Biochemist: The target is a cupin type-2 domain-containing protein from Berkelbacteria bacterium: MAKKKKDDRNGNHYYFGELGENPHGISYVRATTDQKLDVEPRHYSKTGYKYFLVLEGALEIEVGGQSISVDSSRVLMVEPGEVHRVTRMVESPCTFIVCGTIKDSTGADKVILHS

The starting minibinder is: DEEEWERRMVETTKRFLKALKRFEKALKKGKKASVSDIKDIARAKQELQRLAAERGNEEFTNKLSPAHSGVNKITLNKKTRVIDFEEIAEPQ

Modelled complex:
């Protein structure tokens, strides 16, 4: 099994599955001060829930226009339709998992906003 | 070895998600969260941290001392959709 490299489309570091694949719908990401976090445009999921589980360090995530700091003491849940994005690494190194209730292997559940 | 680590990470994340969904569903219905679900969430999160340390550096592993195995209080903030894990003075 090959370790997954950064997904250049989103800048995520995927550690499960083959390069360019996410068969489990789970992203395991480790970022340091010398790496950009995956800073996405605002987006939402049509039907799936998304959870941000921080194992080490801290992230800032914008949800519904509100900035929320997430560290290992908390889990952020994003409901379907909630516009969000990861905005920065608050505390490094940051190790976190992003997982959801659907695999969305085609990317059809994700809606990207341009504003 | 690396295949086993990945398998354990994926399986533990799935257990975490299942337990968290049961916890959340109970609270949304105005019920008390199951003690077993709270323990499942805490244990799965702790195991994920332990697994991450196995692949990380030794310093990260040392900082996951037995104190991290302490009791976590878990609350849901419906306004912010945050599920907080707290280490509080609960009976050992």
């Amino acid at each position: 099994m090959a370790k997954k490299k950064k997904d250049d489309r989103n800048g995520n570091h995927y550690y499960f599955g083959e390069l360019g694949e996410n068969p489990h719908g789970i992203s395991y990401v480790r970022a340091t001060t010398d790496q950009k976090l995956d800073v996405e445009p605002r987006h939402y999921s049509k039907t799936g829930y998304k959870y941000f589980l921080v194992l080490e360090g801290a992230l800032e995530i914008e949800v519904g226009g509100q900035s929320i700091s997430v560290d290992s003491s908390r889990v952020l849940m994003v409901e379907p339709g909630e516009v969000h994005r990861v905005t920065r690494m608050v505390e490094s190194p940051c190790t976190f998992i992003v997982c959801g209730t659907i695999k969305d292997s085609t990317g059809a559940d994700k809606v990207i906003l341009h504003s | 070895d690396e295949e086993e680590w990945e398998r354990r990470m994926v399986e533990t994340t799935k257990r975490f998600l299942k337990a968290l969904k049961r916890f959340e569903k109970a609270l949304k219905k105005g019920k008390k969260a199951s003690v077993s679900d709270i323990k499942d969430i805490a244990r799965a999160k702790q195991e994920l941290q332990r697994l991450a340390a196995e692949r990380g550096n030794e310093e990260f592993t040392n900082k996951l001392s037995p104190a991290h195995s302490g009791v976590n209080k878990i609350t849901l903030n419906k306004k912010t959709r945050v599920i907080d894990f707290e280490e509080i003075a609960e009976p050992q």

Structural biologist: Every structure and binding outcome here is a computed prediction, not a measurement.

Biochemist: Is predicted binding tighter or looser after mutating the binder's K to Q at position 28 and A to P at position 52?

Structural biologist: Looser, so neither mutation stays. A52, in helix 2, rests against target Y28, while proline hardly reaches it and may distort the helix. Position 28, in helix 1, loses only glancing contacts.

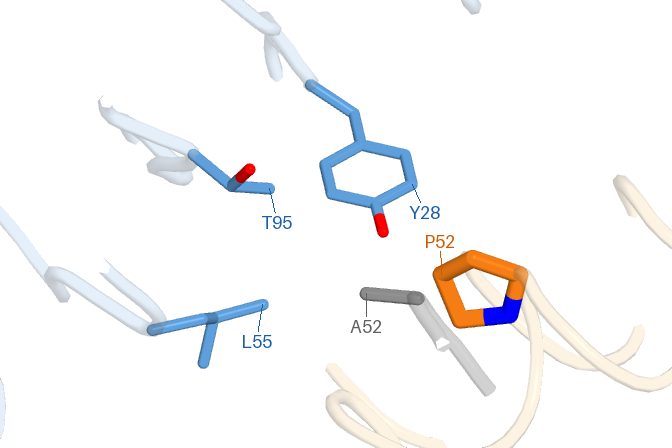
A to P at position 52 near target Y28, with the old side chain gray, the new one orange and target residues blue. In every panel, a dashed line is a polar contact in that particular model; the text counts only contacts that most of the models share.

Biochemist: Where does the model place M to F at position 9, L to A at position 48 and R to Q at position 81, relative to the starting design?

Structural biologist: Behind it. L48 covers target L55 and I97, and alanine gives up most of that hydrophobic contact. F9 extends to the same pair, apparently without compensating. Q81, in strand 2, keeps its backbone hydrogen bond to target M77.

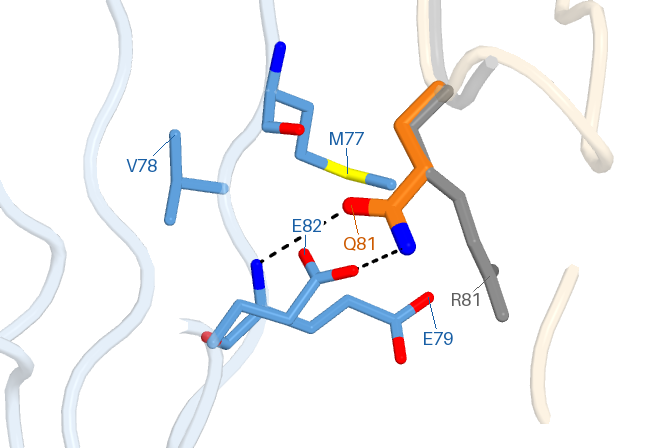
R to Q at position 81 beside target M77, E79 and E82.

Biochemist: Say we introduce E to H at position 24 and T to L at position 80. Predicted gain, loss or no real change?

Structural biologist: Gain, making this the current lead. Binder E24 hydrogen-bonds to target Y51 but sits near the negative E79. Histidine plausibly relieves that repulsion while lying against target Y49 and M77. Loop position 80 only skims the target with either residue, though neighboring R81 gains contacts with target V63 and Q66, so the credit may be shared.

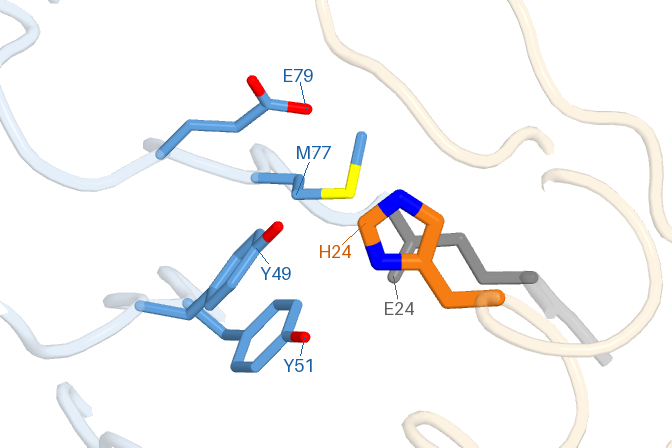
E to H at position 24 among target Y49, Y51, M77 and E79.

Biochemist: Does modelled binding survive E to Y at position 6, H to W at position 24 and E to Y at position 59?

Structural biologist: No, it weakens sharply. Y6 and W24 keep their predecessors' partners, and loop position 59 stays unengaged. Elsewhere, binder L17, K28 and A52 lose contacts with target G100, Y49 and Y28. The added bulk may shift the binder, but no single culprit emerges.

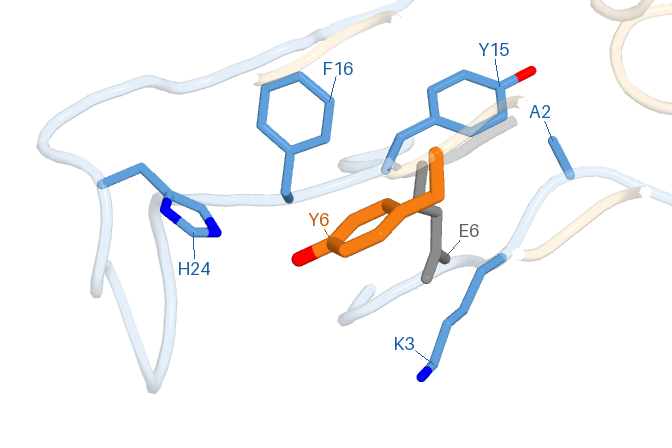
E to Y at position 6 near target F16.

Biochemist: Are K to W at position 45 and Q to Y at position 49 bad news for predicted binding?

Structural biologist: Yes. In helix 2, K45 and Q49 hydrogen-bond to the backbone of target S72 and L55, respectively. Both bonds disappear, and tryptophan's broader hydrophobic contact doesn't seem to repay them.

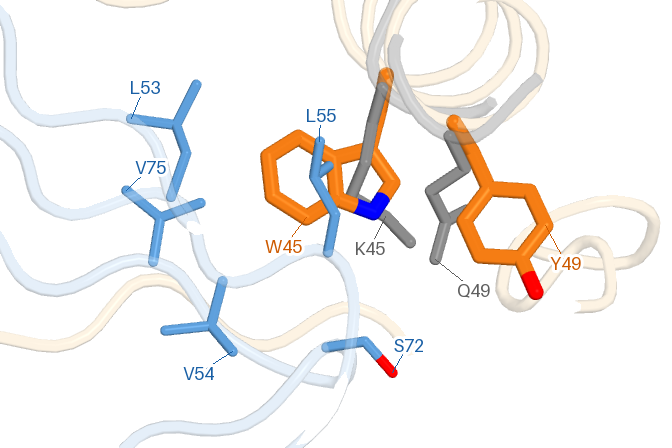
K to W at position 45 and Q to Y at position 49 near target L53, L55 and S72.

Biochemist: How do N to G at position 57 and R to K at position 81 affect the computed favorability of binding?

Structural biologist: It is essentially unaffected, so the current lead stands. Lysine keeps the backbone bond to target M77 and the salt bridge to E82, suggesting the lost V63 and Q66 contacts matter little. Loop residue N57 only brushes target R30 anyway.

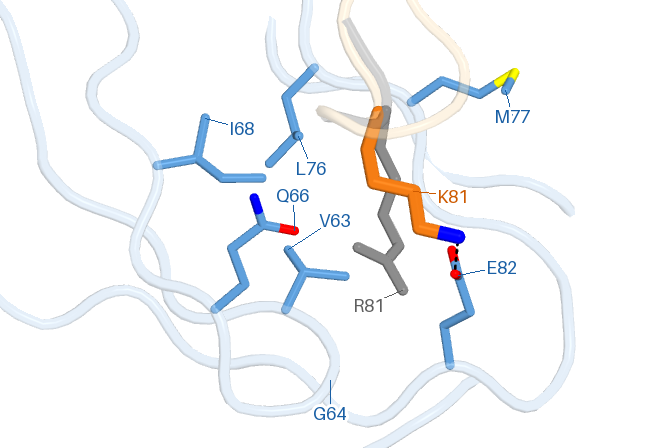
R to K at position 81 near target V63, Q66, M77 and E82.

Biochemist: Tighter or looser in the model with E to D at position 6 and R to M at position 55?

Structural biologist: Neither, really. D6 stays against target F16 and adds a hydrogen bond to Y14, while binder position 55 loses its faint Y14 contact. Neither mutation is kept.

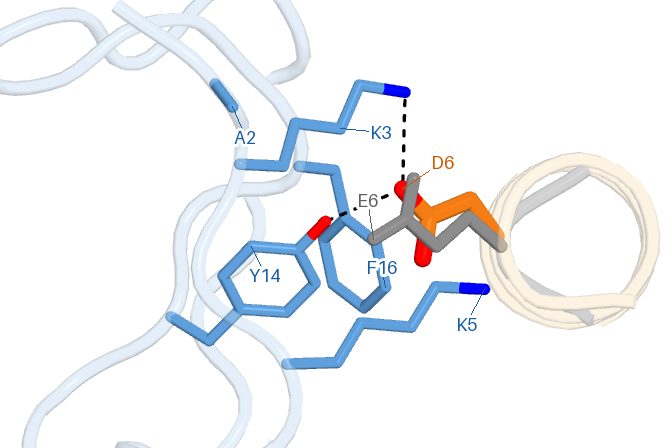
E to D at position 6 beside target Y14 and F16.

Biochemist: Where are F to W at position 16, L to V at position 48 and E to H at position 59 predicted to stand against the current lead?

Structural biologist: Behind it, although W16 adds target Y51 and C99 to its L53 and V75 contacts, and H59 reaches target R30. The shorter V48 only grazes target L55 and I97, and binder Q49 loses its hydrogen bond. Those losses probably outweigh the additions.

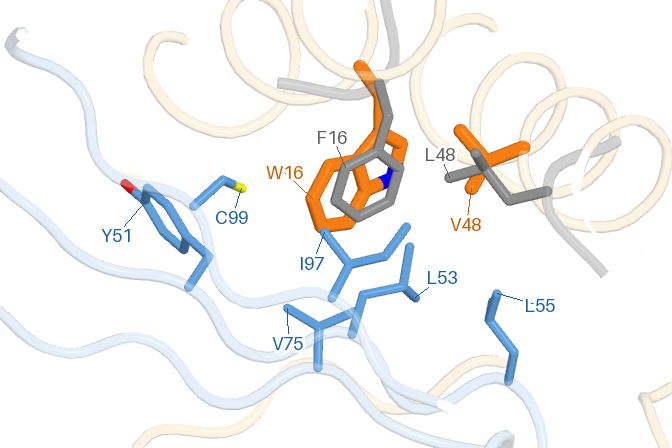
F to W at position 16 and L to V at position 48 near target L53, L55, V75 and I97.

Biochemist: Suppose we make L to N at position 17 and F to H at position 85. What is the expected change in binding?

Structural biologist: A large loss. N17 hydrogen-bonds to the backbone of target G100 but abandons Y51. H85 keeps the strand's backbone bond to target S73 but loses phenylalanine's side-chain contacts with S73, R74 and V75. Two hydrophobic anchors seem to go at once, so their costs can't be separated.

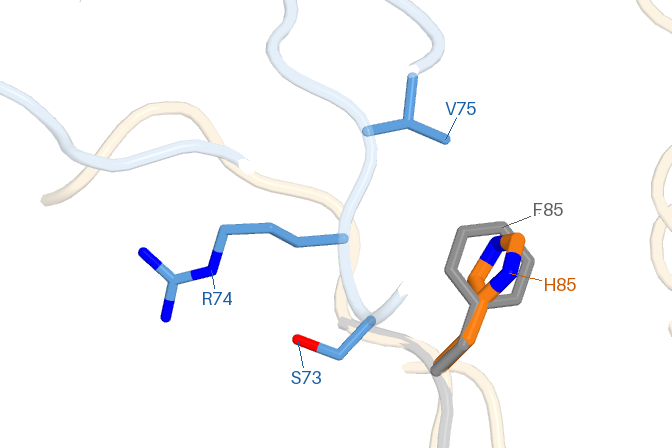
F to H at position 85 beside target S73, R74 and V75.

Biochemist: Does predicted binding survive L to Y at position 48 and E to Q at position 59?

Structural biologist: Yes, intact, though the current lead remains. Tyrosine covers target L55 and I97 and also reaches L53, while Q59 stays unengaged. Alongside the alanine and valine rounds, this suggests position 48 needs enough bulk to span that patch.

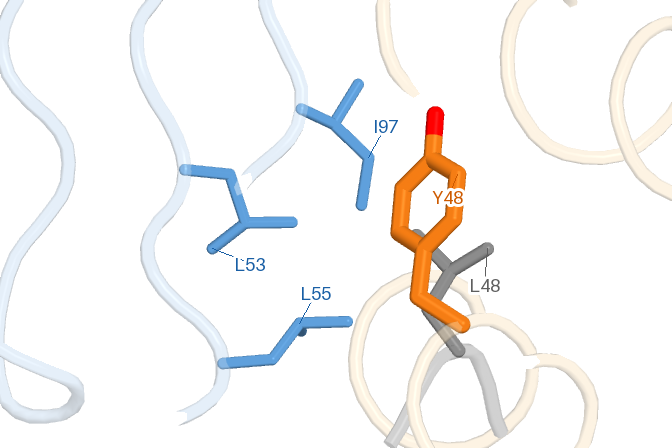
L to Y at position 48 against target L53, L55 and I97.

Biochemist: Does the model see Q to D at position 49 and E to K at position 59 as bad news?

Structural biologist: Yes, predicted binding weakens. Aspartate is shorter than glutamine and has no side-chain amide to donate a hydrogen bond to target L55's backbone. K59 makes no lasting contact, so position 49 is the likelier cause.

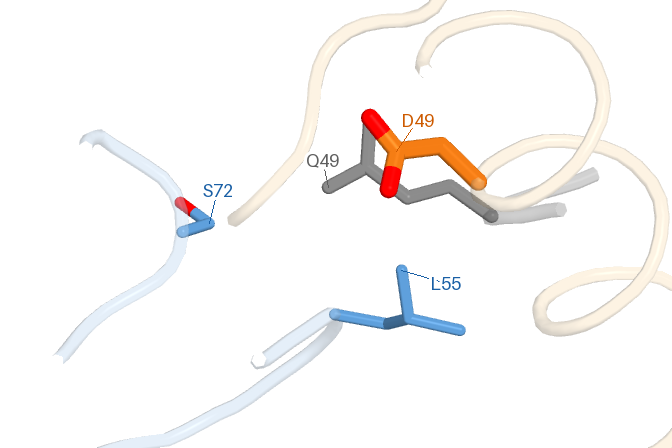
Q to D at position 49 near target L55 and S72.

Biochemist: How does computed favorability respond to E to R at position 6, F to A at position 60 and R to N at position 81?

Structural biologist: It hardly moves, and none is kept. R6 gains a hydrogen bond to target Y14, and A60 lets go of target L55 and E56. N81 loses the E82 salt bridge but retains the backbone bond to M77, which appears to matter more.

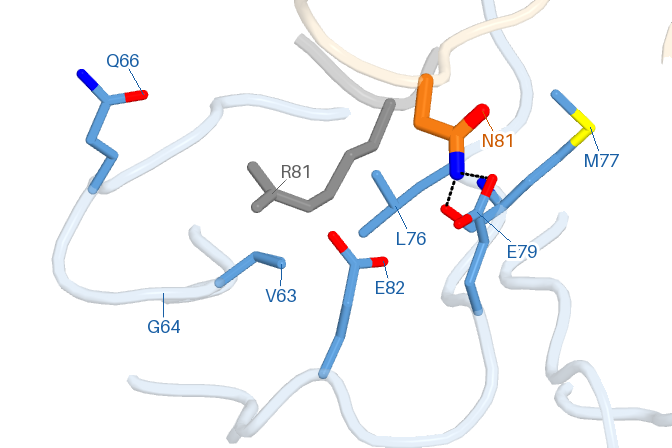
R to N at position 81 near target M77 and E82.

Biochemist: Is modelled binding tighter or looser with V to I at position 10 and F to I at position 60?

Structural biologist: About the same, so the current lead holds. I10 meets target F16 and H24 just as valine does. In the loop, I60 keeps target E56 but not L55, again suggesting an aromatic ring is dispensable there.

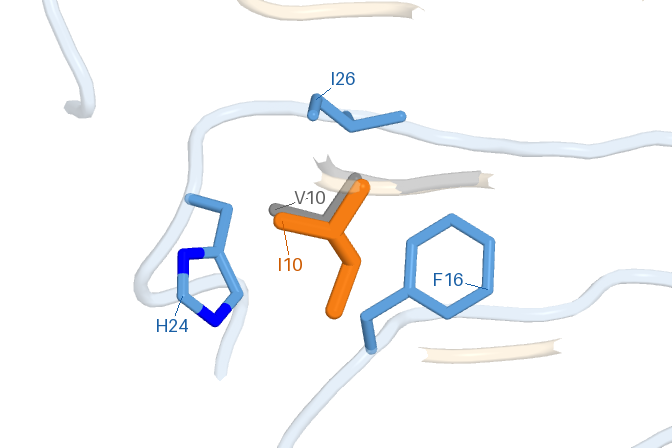
V to I at position 10 beside target F16 and H24.

Biochemist: Where do K to M at position 21 and D to A at position 84 stand in the predictions?

Structural biologist: Level with the current lead, which stays. Methionine leans on target T101 as lysine does, so the charge seems unnecessary. A84 gives up a salt bridge to target R74 at no evident cost.

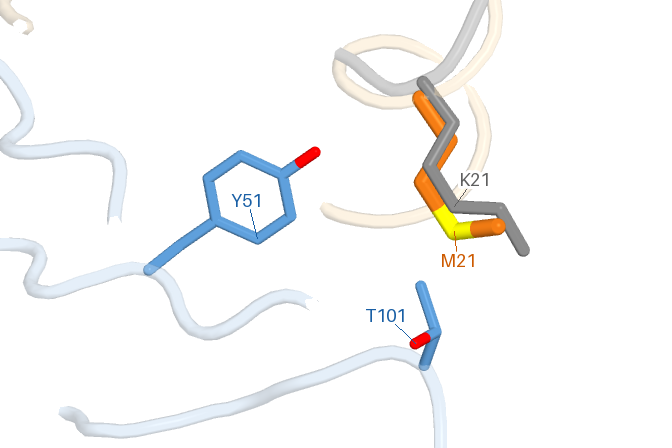
K to M at position 21 near target Y51 and T101.

Biochemist: Say we make F to I at position 16, L to I at position 20 and K to F at position 45. Predicted gain or loss?

Structural biologist: No real change, and none carries forward. I16 largely withdraws from target L53 and V75, while F45 covers both, perhaps compensating. I20 still meets target Y51. F45 also loses the backbone bond to target S72, so that bond looks replaceable, although binder H68 now supplies one.

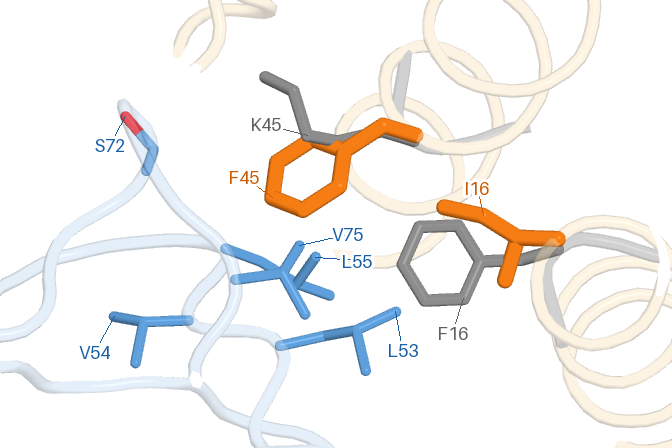
K to F at position 45 and F to I at position 16 around target L53 and V75.

Biochemist: Does modelled binding survive G to N at position 56, V to T at position 82 and I to L at position 83?

Structural biologist: Yes, and it improves, so all three stay. N56, in helix 2, reaches target R30, where glycine has no steady contact. T82 suits a strand, as valine does, and adds target V75 to its R74 and L76 contacts. L83 preserves the backbone bond to V75. Their individual shares are unresolved.

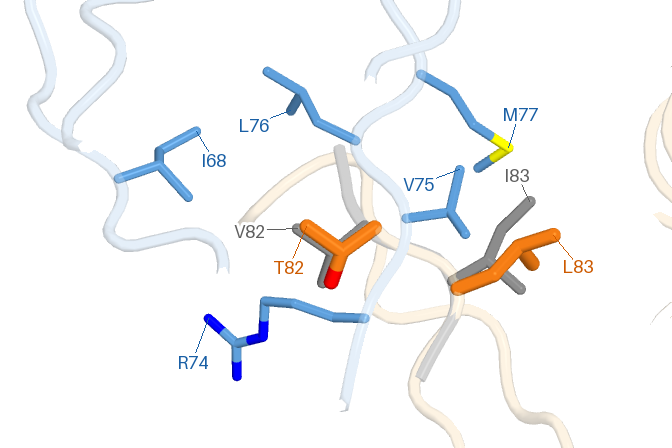
V to T at position 82 and I to L at position 83 along target R74, V75 and L76.

Biochemist: Which design is best overall?

Structural biologist: That one, carrying H24, N56, L80, T82 and L83. It is predicted to bind far better than the start, with a confidently modelled interface: DEEEWERRMVETTKRFLKALKRFHKALKKGKKASVSDIKDIARAKQELQRLAAERNNEEFTNKLSPAHSGVNKITLNKKLRTLDFEEIAEPQ

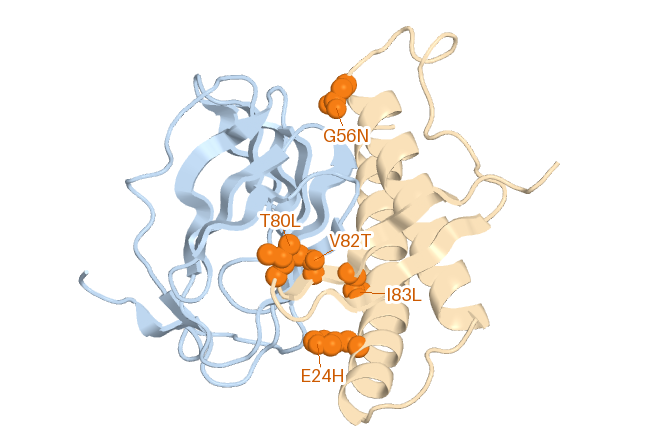
The final complex, with the target pale blue, the binder pale orange and side chains that differ from the start as orange spheres.

Biochemist: What does this target want from a binder?

Structural biologist: The predictions favor hydrophobic helix faces against the target's sheet, plus a strand whose positions 81, 83 and 85 pair with target M77, V75 and S73 through the backbone. Binder W5, M9, V10 and T13 cover the region around target F16, I26 and Y28. L17 and L20 supply nonpolar contact with target Y51, and F85 with V75. Position 48 favors leucine or tyrosine over target L55 and I97, and position 49 favors glutamine, bonding to L55's backbone. Histidine suits position 24, with the acidic target E79 nearby.

Mutations mostly come in groups, so the cautions are inferences: avoid making 17 and 85 polar, shrinking 48, losing Q49's hydrogen bond, putting proline at 52, or adding large aromatics at 6, 24 and 59 together. The salt bridges at 81 and 84 look optional, and extra contacts alone don't guarantee better predicted binding.